Designing a minibinder against a Kitasatospora NPCBM/NEW2 domain protein

The target was an NPCBM/NEW2 domain-containing protein from an unclassified Kitasatospora, and the sequence used may represent just one domain. Its binding site was a largely hydrophobic surface made of short strand segments and neighbouring loops.

Target sequence: MVTPTPSVPVPPVEPTPSVPPVTPPPTPTDFWLDQLPFGGGERRDTPAGPVIRRGDPVVQRPAVRMRGALYRHALSVGVPSRVKVDLNRSCSSFEAVAGLDDLGAGGGPVVFSVEGGDGRTLWRSQRIGPWDRPVPVRADLAGQTSIRLVVTPAPGSWSLIDVADWADARFTCA

Starting binder, 65 residues: MTTEEKIEEFKKFSPKTQEQIKLGYLLRGGSAEDLDKIDSNNISGSRSQKRFAKFLKKVFKELKK

Co-folded model of the target and the binder:
């Protein structure tokens, strides 16, 4: 509440442009895919960051193995899979390591992709079989409000227990 | 096989195979609560046992050579 000043004039002080301190840009924050909350049908409150939309079944796993190597922060999915993530923030990137989980029965090959909310492909892998190294994922998310994490089977045999992983998976958001 | 017989066969698998099958169940929409109840040896014929046994029927068929 500003108290009016009865006397005027105030001298023309150009305040030393006490330059408002240049506000530093917000520090980017990583949101780990295996720690995201699940949302279903929008709630009244907008979440503060990315949420996994309920739909295709997923399992968040703190550790997985792909070709014998250990990876952290994983979302395990079946094949095929389309998982929607509502970002709820300005995000610059999604990064992960994608591959077939060693607990699978040797299915595949598959293709991993990241789609924008408009359905445009933001990133896509080559065909990945069970003996292939998992591949780095890097998708530019500028301007996106949601994305989909997609695993598509290529021709080949599949099992009810085959598993694909998005590991070391995180969103970098403002 | 009965529900109970399928659960007994499942429990004979190695721990790794049991983990594979449980993960498959979850990834096809099975609930973790069902698996907790299977592990706790709940009353025969429970809904959790029946749902998991239905999945096991498909797995056993797939594992036959």
């Amino acid at each position: 509440m500003v108290t009016p000043t009865p006397s005027v004039p105030v001298p023309p002080v150009e305040p030393t442009p006490s330059v408002p301190p240049v506000t530093p840009p917000p520090t980017p924050t990583d949101f780990w895919l295996d720690q995201l909350p699940f949302g279903g049908g929008e709630r009244r409150d907008t979440p503060a960051g990315p949420v996994i939309r309920r739909g295709d079944p997923v399992v968040q796993r703190p550790a997985v193995r792909m070709r014998g190597a250990l990876y952290r922060h994983a979302l395990s999915v079946g094949v095929p899979s389309r998982v929607k993530v509502d970002l709820n923030r300005s995000c610059s990137s999604f990064e992960a390591v994608a591959g077939l989980d060693d607990l699978g029965a040797g299915g595949g090959p598959v293709v991993f992709s990241v789609e924008g909310g408009d359905g445009r492909t933001l990133w896509r892998s080559q065909r990945i079989g069970p003996w292939d190294r998992p591949v780095p994922v890097r998708a530019d998310l500028a301007g996106q409000t949601s994305i989909r994490l997609v695993v598509t089977p290529a021709p080949g045999s599949w099992s009810l227990i085959d598993v694909a992983d998005w590991a070391d998976a995180r969103f970098t958001c403002a | 096989m009965t529900t109970e017989e399928k659960i007994e066969e499942f429990k004979k698998f190695s721990p790794k195979t049991q983990e594979q099958i449980k993960l498959g169940y979850l990834l096809r929409g099975g609930s973790a609560e069902d698996l907790d109840k299977i592990d706790s040896n709940n009353i025969s014929g429970s809904r959790s046992q029946k749902r998991f046994a239905k999945f096991l029927k498909k797995v056993f068929k797939e594992l036959k050579k």

Binder helix 2 lay across target V58, V59, S76 to G78, L103 and V163, while helix 4 met the target loop carrying S159 and L160. Every structure and outcome here was computed, and none was measured. Each trial altered the baseline, meaning the best design so far, and all changes were to the binder.

1. L23Q replaced a helix 2 leucine that packed against target V59 and V163. When it was introduced into the baseline, predicted binding was weakened, and the starting design stayed. The variant could not be placed reliably on the target. A polar amide between two valines would probably give up water without finding a hydrogen-bond partner.

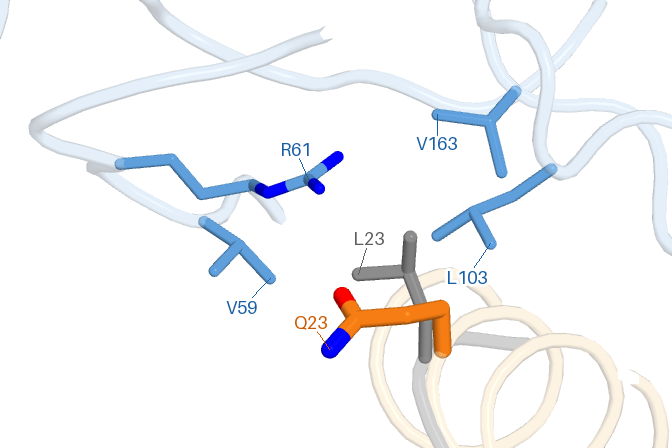
L23Q near target V59, R61, L103 and V163, with the old side chain gray, the new one orange and target residues blue. The close-ups each come from a single predicted structure, whose polar contacts are dashed; the text counts only contacts that most of the models share.

2. L27Y was paired with E62H. L27 sat centrally against target V58, V59, S76, V77, G78 and V163, and E62 in helix 4 hydrogen-bonded to target S159 and the L160 backbone. Against the baseline, the pair was predicted to be far weaker and was dropped. No dependable pose emerged. Tyrosine may have crowded the leucine's seat, or histidine may have failed to replace the carboxylate.

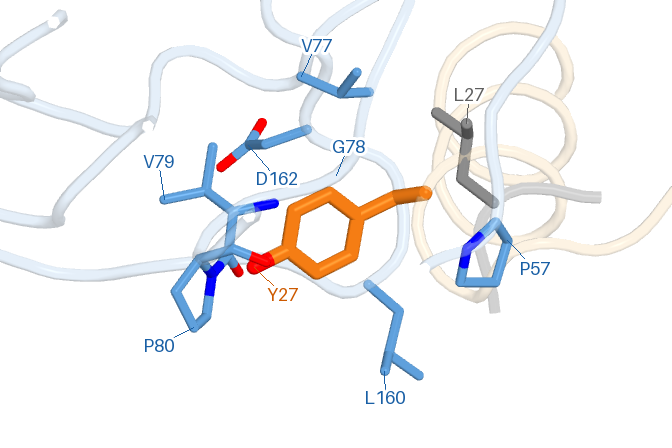
L27Y laid onto the baseline pose, near target V77, G78, V79, L160 and D162.

3. L23F, L27V and F55M altered the central leucines and a helix 4 phenylalanine that rested on target L160. Predicted affinity decreased, so the baseline stood. F23 additionally reached target R61, S76 and L103, but V27 lost target V58 and M55 made no lasting contact. Binder R28 gained backbone hydrogen bonds to target L160 and D162, while binder K16 and L26 lost their packing. The gains apparently did not repay the losses.

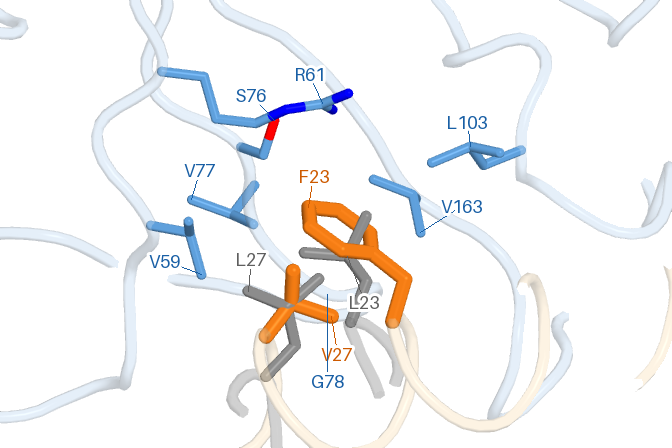
L27V and L23F among target V59, R61, S76, V77, L103 and V163.

4. Q20V and I21F accompanied L27Y in its central seat. Q20 packed on target L103 and hydrogen-bonded to its backbone, whereas I21 only grazed target I161. The changes seemed to hurt predicted binding and were discarded. The binder's placement became uncertain. Valine cannot make glutamine's side-chain hydrogen bond, though either new ring might also have been responsible.

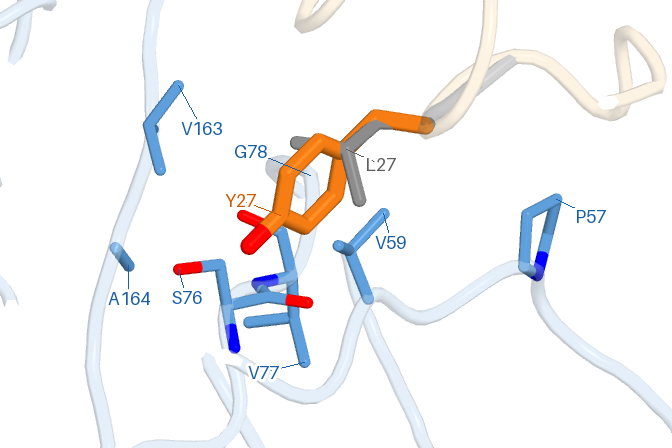
L27Y superimposed on the baseline pose, beside target V59, S76, V77, G78 and V163.

5. G29S added a small side chain in the loop after helix 2, where the glycine just brushed target P57. With it in place, modelled binding was greatly weakened, and the glycine was kept. No convincing complex formed. So slight a contact does not explain this, but glycine can adopt backbone angles unfavourable to serine, and the turn may have needed them.

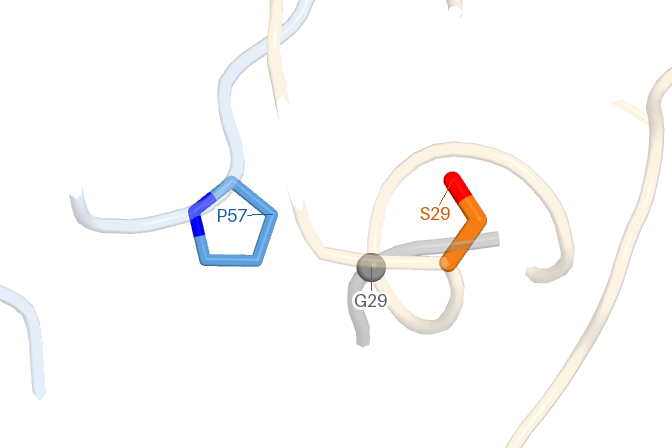
G29S beside target P57.

6. Q20F replaced the glutamine bonded to the target L103 backbone, and L26A shortened a leucine lying on target V59. This variant was computed to be much weaker than the baseline and was set aside. It had no trustworthy pose. Removing a hydrogen bond and hydrophobic cover together could have loosened helix 2 at both ends of its contact.

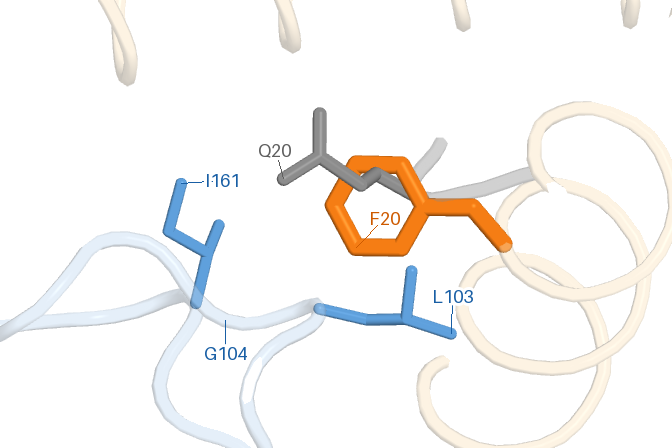
Q20F near target L103, G104 and I161.

7. E19Q, G24P and L26K all fell in helix 2. E19 leaned on target L103, G24 lightly touched target L160 and I161, and L26 covered target V59. Expected affinity fell sharply, leaving the baseline unchanged. No binding position could be assigned with confidence. A mid-helix proline, which breaks backbone hydrogen bonding, was the obvious suspect, although lysine against a valine could also have cost something.

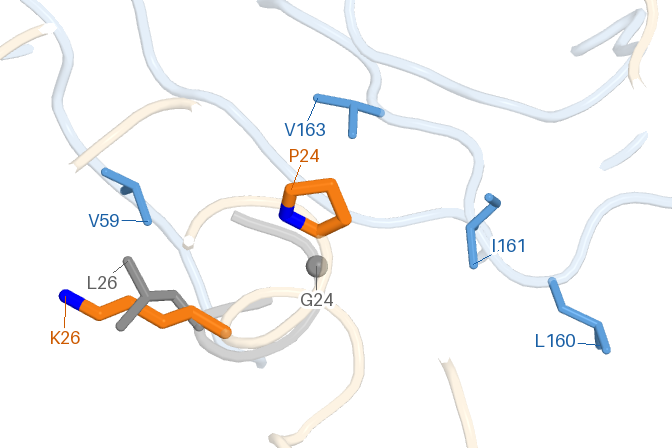
L26K and G24P with target V59, L160, I161 and V163.

8. D36K reversed a charge in helix 3, at a position with no persistent target contact. The change seemed to help predicted binding, and the variant became the baseline. K36 made no persistent contact either, so the interface offered no direct explanation. An effect on the binder's own fold or overall charge was possible.

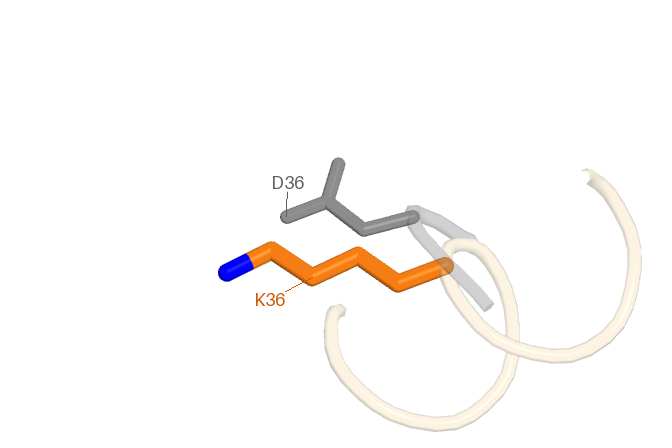
D36K, with no target residue close enough to be drawn.

9. Q20A, L27Y and E62L replaced the hydrogen-bonding partner of target L103, the central leucine, and the partner of target S159 and L160. When they entered the new baseline, predicted binding was severely weakened, and none was retained. The pose was unreliable. Alanine and leucine offer no side-chain hydrogen bonds, so polar anchors on both helices were presumably lost, in addition to any crowding by tyrosine.

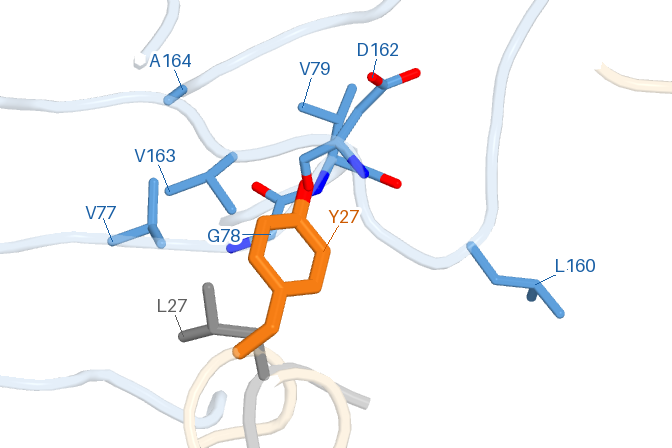
L27Y overlaid on the baseline pose, near target V77, G78, V79, D162 and V163.

10. L23T and L27Y were combined with K58H. In this baseline L23 touched target V59, R61 and V163, L27 held its central seat, and K58 lay against target L160. The combination was predicted to be far weaker and was rejected. Again there was no credible pose, as in every variant carrying Y27. That suggested a poor fit for tyrosine, but it was never tried alone, and the small, polar threonine may have mattered too.

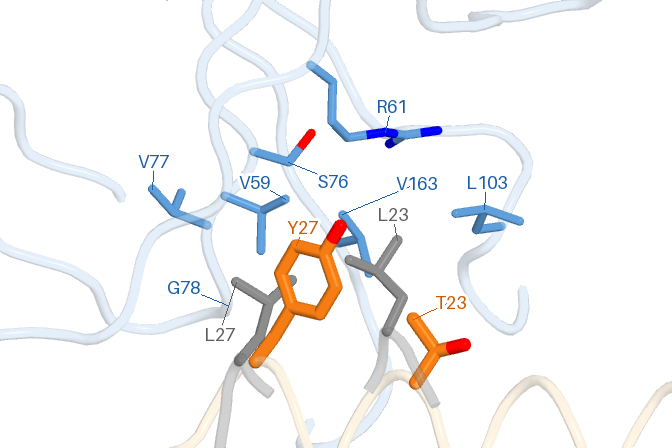
L27Y and L23T near target V59, R61, S76, G78 and V163.

11. L23I reshaped the leucine on target V59, R61 and V163, and R28Y replaced an arginine that packed on target L160. Computed affinity decreased, and the baseline held. Y28 packed on target G78, I161 and D162 and hydrogen-bonded to the V79 and D162 backbones. However, I23 lost target V163, binder Q20 lost its hydrogen bond, binder K58 left target L160, and binder K16 approached the like-charged target R65. The new contacts seemed to come at the expense of the existing fit.

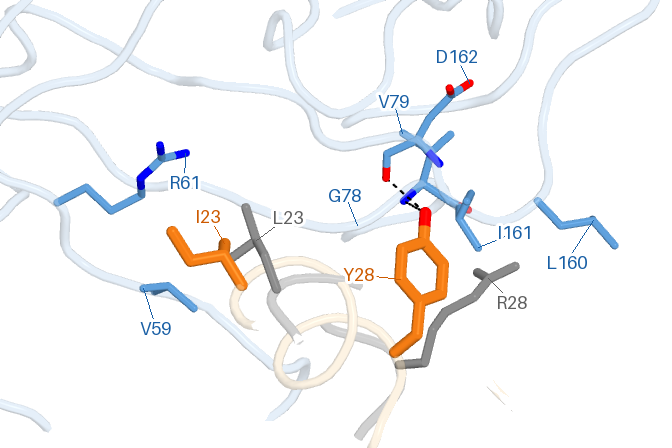
R28Y and L23I with target V59, R61, G78, V79, I161 and D162.

12. L23F and L26F enlarged leucines that shared target V59, while R28S shortened the arginine on target L160. These changes appeared to hurt predicted binding badly and were not kept. F23 exchanged target R61 for L103, and F26 added target P57, but S28 had no steady partner. Binder L27 lost target V59, and binder E62 lost its hydrogen bonds. The rings may have displaced L27 while serine left the L160 loop less supported.

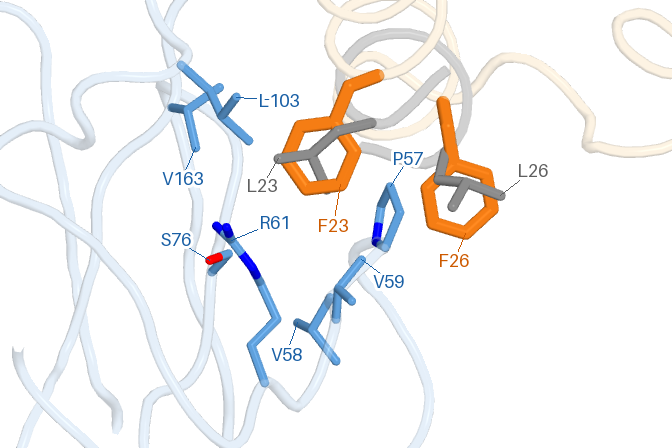
L23F and L26F near target P57, V59, L103 and V163.

13. Q20Y, G24M and R28Y ran along one face of helix 2, where the old residues bonded to target L103, skimmed L160 and I161, and packed on L160, respectively. With all of them introduced, modelled binding was much weakened, so the baseline remained. Y20 packed on target L103, G104 and V163 but now hydrogen-bonded to the I161 backbone. M24 met target I161 and V163, Y28 scarcely reached L160, and binder E62 lost its hydrogen bonds. The added packing apparently could not make up for the disrupted polar contacts.

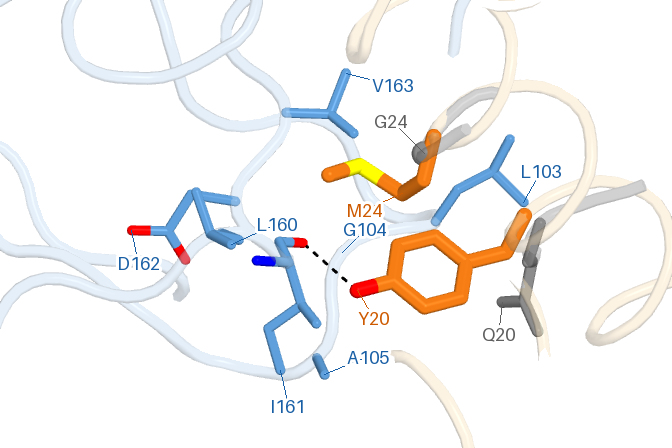
Q20Y and G24M beside target L103, G104, I161 and V163.

14. R28L alone replaced the arginine lying on target L160. Relative to the baseline it was predicted to be weaker, and arginine stayed. L28 only grazed target P57. Binder L27 lost target S76, binder K58 lost L160, and binder E62 lost its bond to S159. Arginine's long, polar-tipped side chain probably helped seat both helices, consistent with the contacts lost in the tyrosine and serine variants.

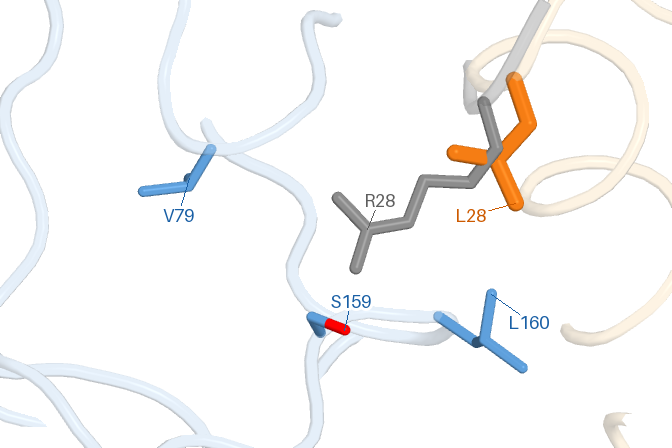
R28L near target V79, S159 and L160.

15. G29S, at the glycine skimming target P57, was combined with K58Q, at the lysine on target L160. Predicted affinity dropped steeply, and the pair was discarded. No reliable complex was obtained. Since G29S had done the same alone in trial 5, this said little about glutamine at position 58.

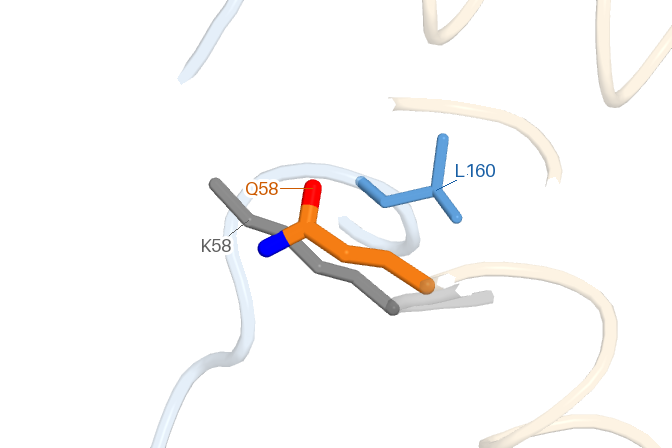
K58Q beside target L160.

16. I21N changed a residue with no regular target contact in this baseline, and F55W enlarged the ring on target L160. They seemed to hurt predicted binding considerably and were dropped. The binder found no well-defined position. Asparagine might have destabilised helix 2, or tryptophan might have been too bulky beside target L160.

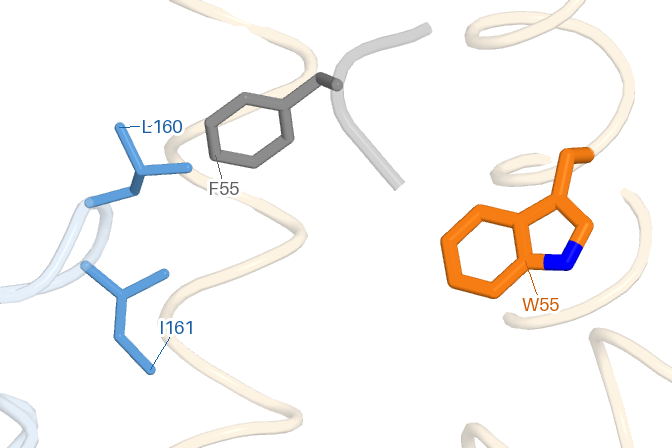
F55W laid onto the baseline pose, next to target L160 and I161.

17. K16Y, A32P and K58A were made together. K16 packed on target L103, A32 in helix 3 had no stable target contact, and K58 packed on target L160. With these introduced, predicted binding was improved, and all were carried forward. Y16 kept L103 and added a hydrogen bond to the target D102 backbone. P32 stayed clear of the target, A58 hardly touched L160, and binder R28 gained bonds to the target S159 and L160 backbones. Tyrosine's ring and hydroxyl plausibly suited a leucine beside exposed backbone, though its contribution was not isolated.

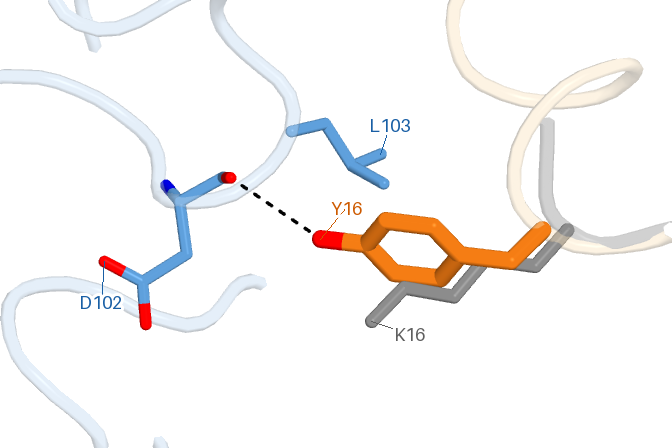
K16Y with target D102 and L103.

18. F13L changed a loop residue lacking any steady target contact, and G24F put a ring where glycine had only skimmed target L160 and I161. The pair was predicted to be stronger than the baseline and replaced it. L13 remained off the interface, while F24 packed on target L103, G104, I161 and V163. Binder R28 moved its hydrogen bonding to the target V79 backbone, binder V59 gained target L160, and binder E62 shifted its packing from target S159 to I161. The ring probably filled a hydrophobic gap, although F13L may have contributed.

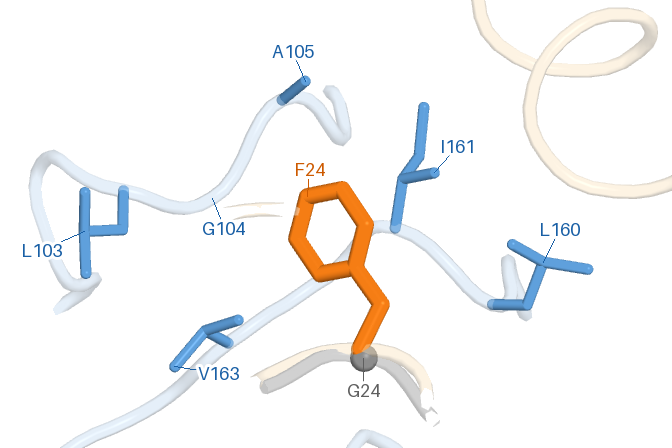
G24F among target L103, G104, I161 and V163.

19. Y16R, F24M and N41G replaced the tyrosine on target D102 and L103, the ring spanning target L103, G104, I161 and V163, and a loop asparagine without steady target contact. Expected affinity decreased greatly, and the baseline was retained. R16 preserved the tyrosine's contacts and G41 made none, but M24 held only target I161. Binder R28 switched its bond from target V79 to L160, and binder V59 lost target L160. Flexible methionine probably filled the gap less well than a ring, though the other changes could not be excluded.

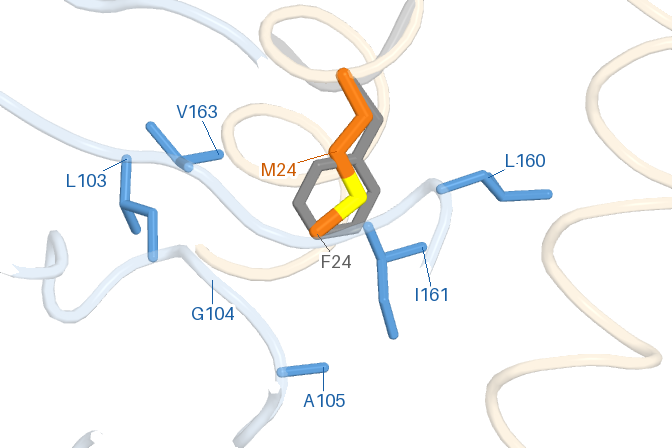
F24M near target L103, G104, I161 and V163.

The best design overall came from trial 18 and carried F13L, K16Y, G24F, A32P, D36K and K58A. It had a confidently modelled interface and was predicted to bind far better than the start.

Final sequence: MTTEEKIEEFKKLSPYTQEQIKLFYLLRGGSPEDLKKIDSNNISGSRSQKRFAKFLKAVFKELKK

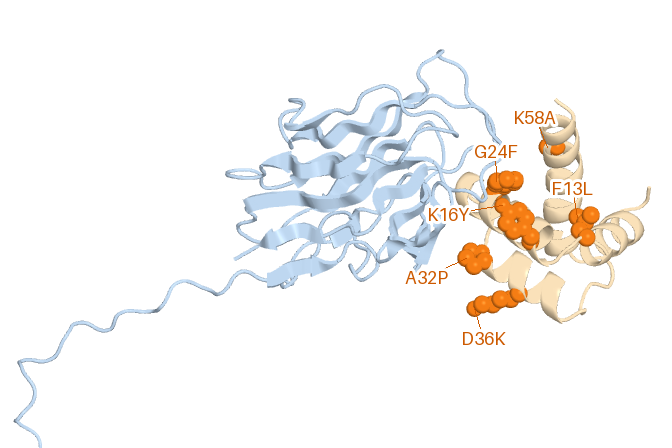
The whole final complex, with the target pale blue, the binder pale orange and side chains that differ from the start as orange spheres.

For this target, the predictions favoured a hydrophobic face on binder helix 2: leucines at 23, 26 and 27 around target V59, with L27 reaching the S76 to G78 stretch, and phenylalanine at 24 between target L103 and I161. Around that core they favoured side chains able to both pack and hydrogen-bond, namely Y16 to the target D102 backbone, Q20 to the L103 backbone, R28 to the V79 backbone and E62 to S159. Binder E19 added cover on target L103, while binder F55, V59 and L63 supplied hydrophobic contact with target L160 and I161. Lysine at binder position 36 was favoured for reasons the contacts did not reveal.

The clearest things to avoid, each predicted from a lone change, were glutamine at binder position 23, leucine at 28 and serine in place of G29. Combined changes also argued, less firmly, against tyrosine at 27, proline or methionine at 24, and replacing Q20 or E62. Extra bulk was favoured where there seemed to be room for it, and disfavoured in variants that gave up established packing or hydrogen bonds to fit it in.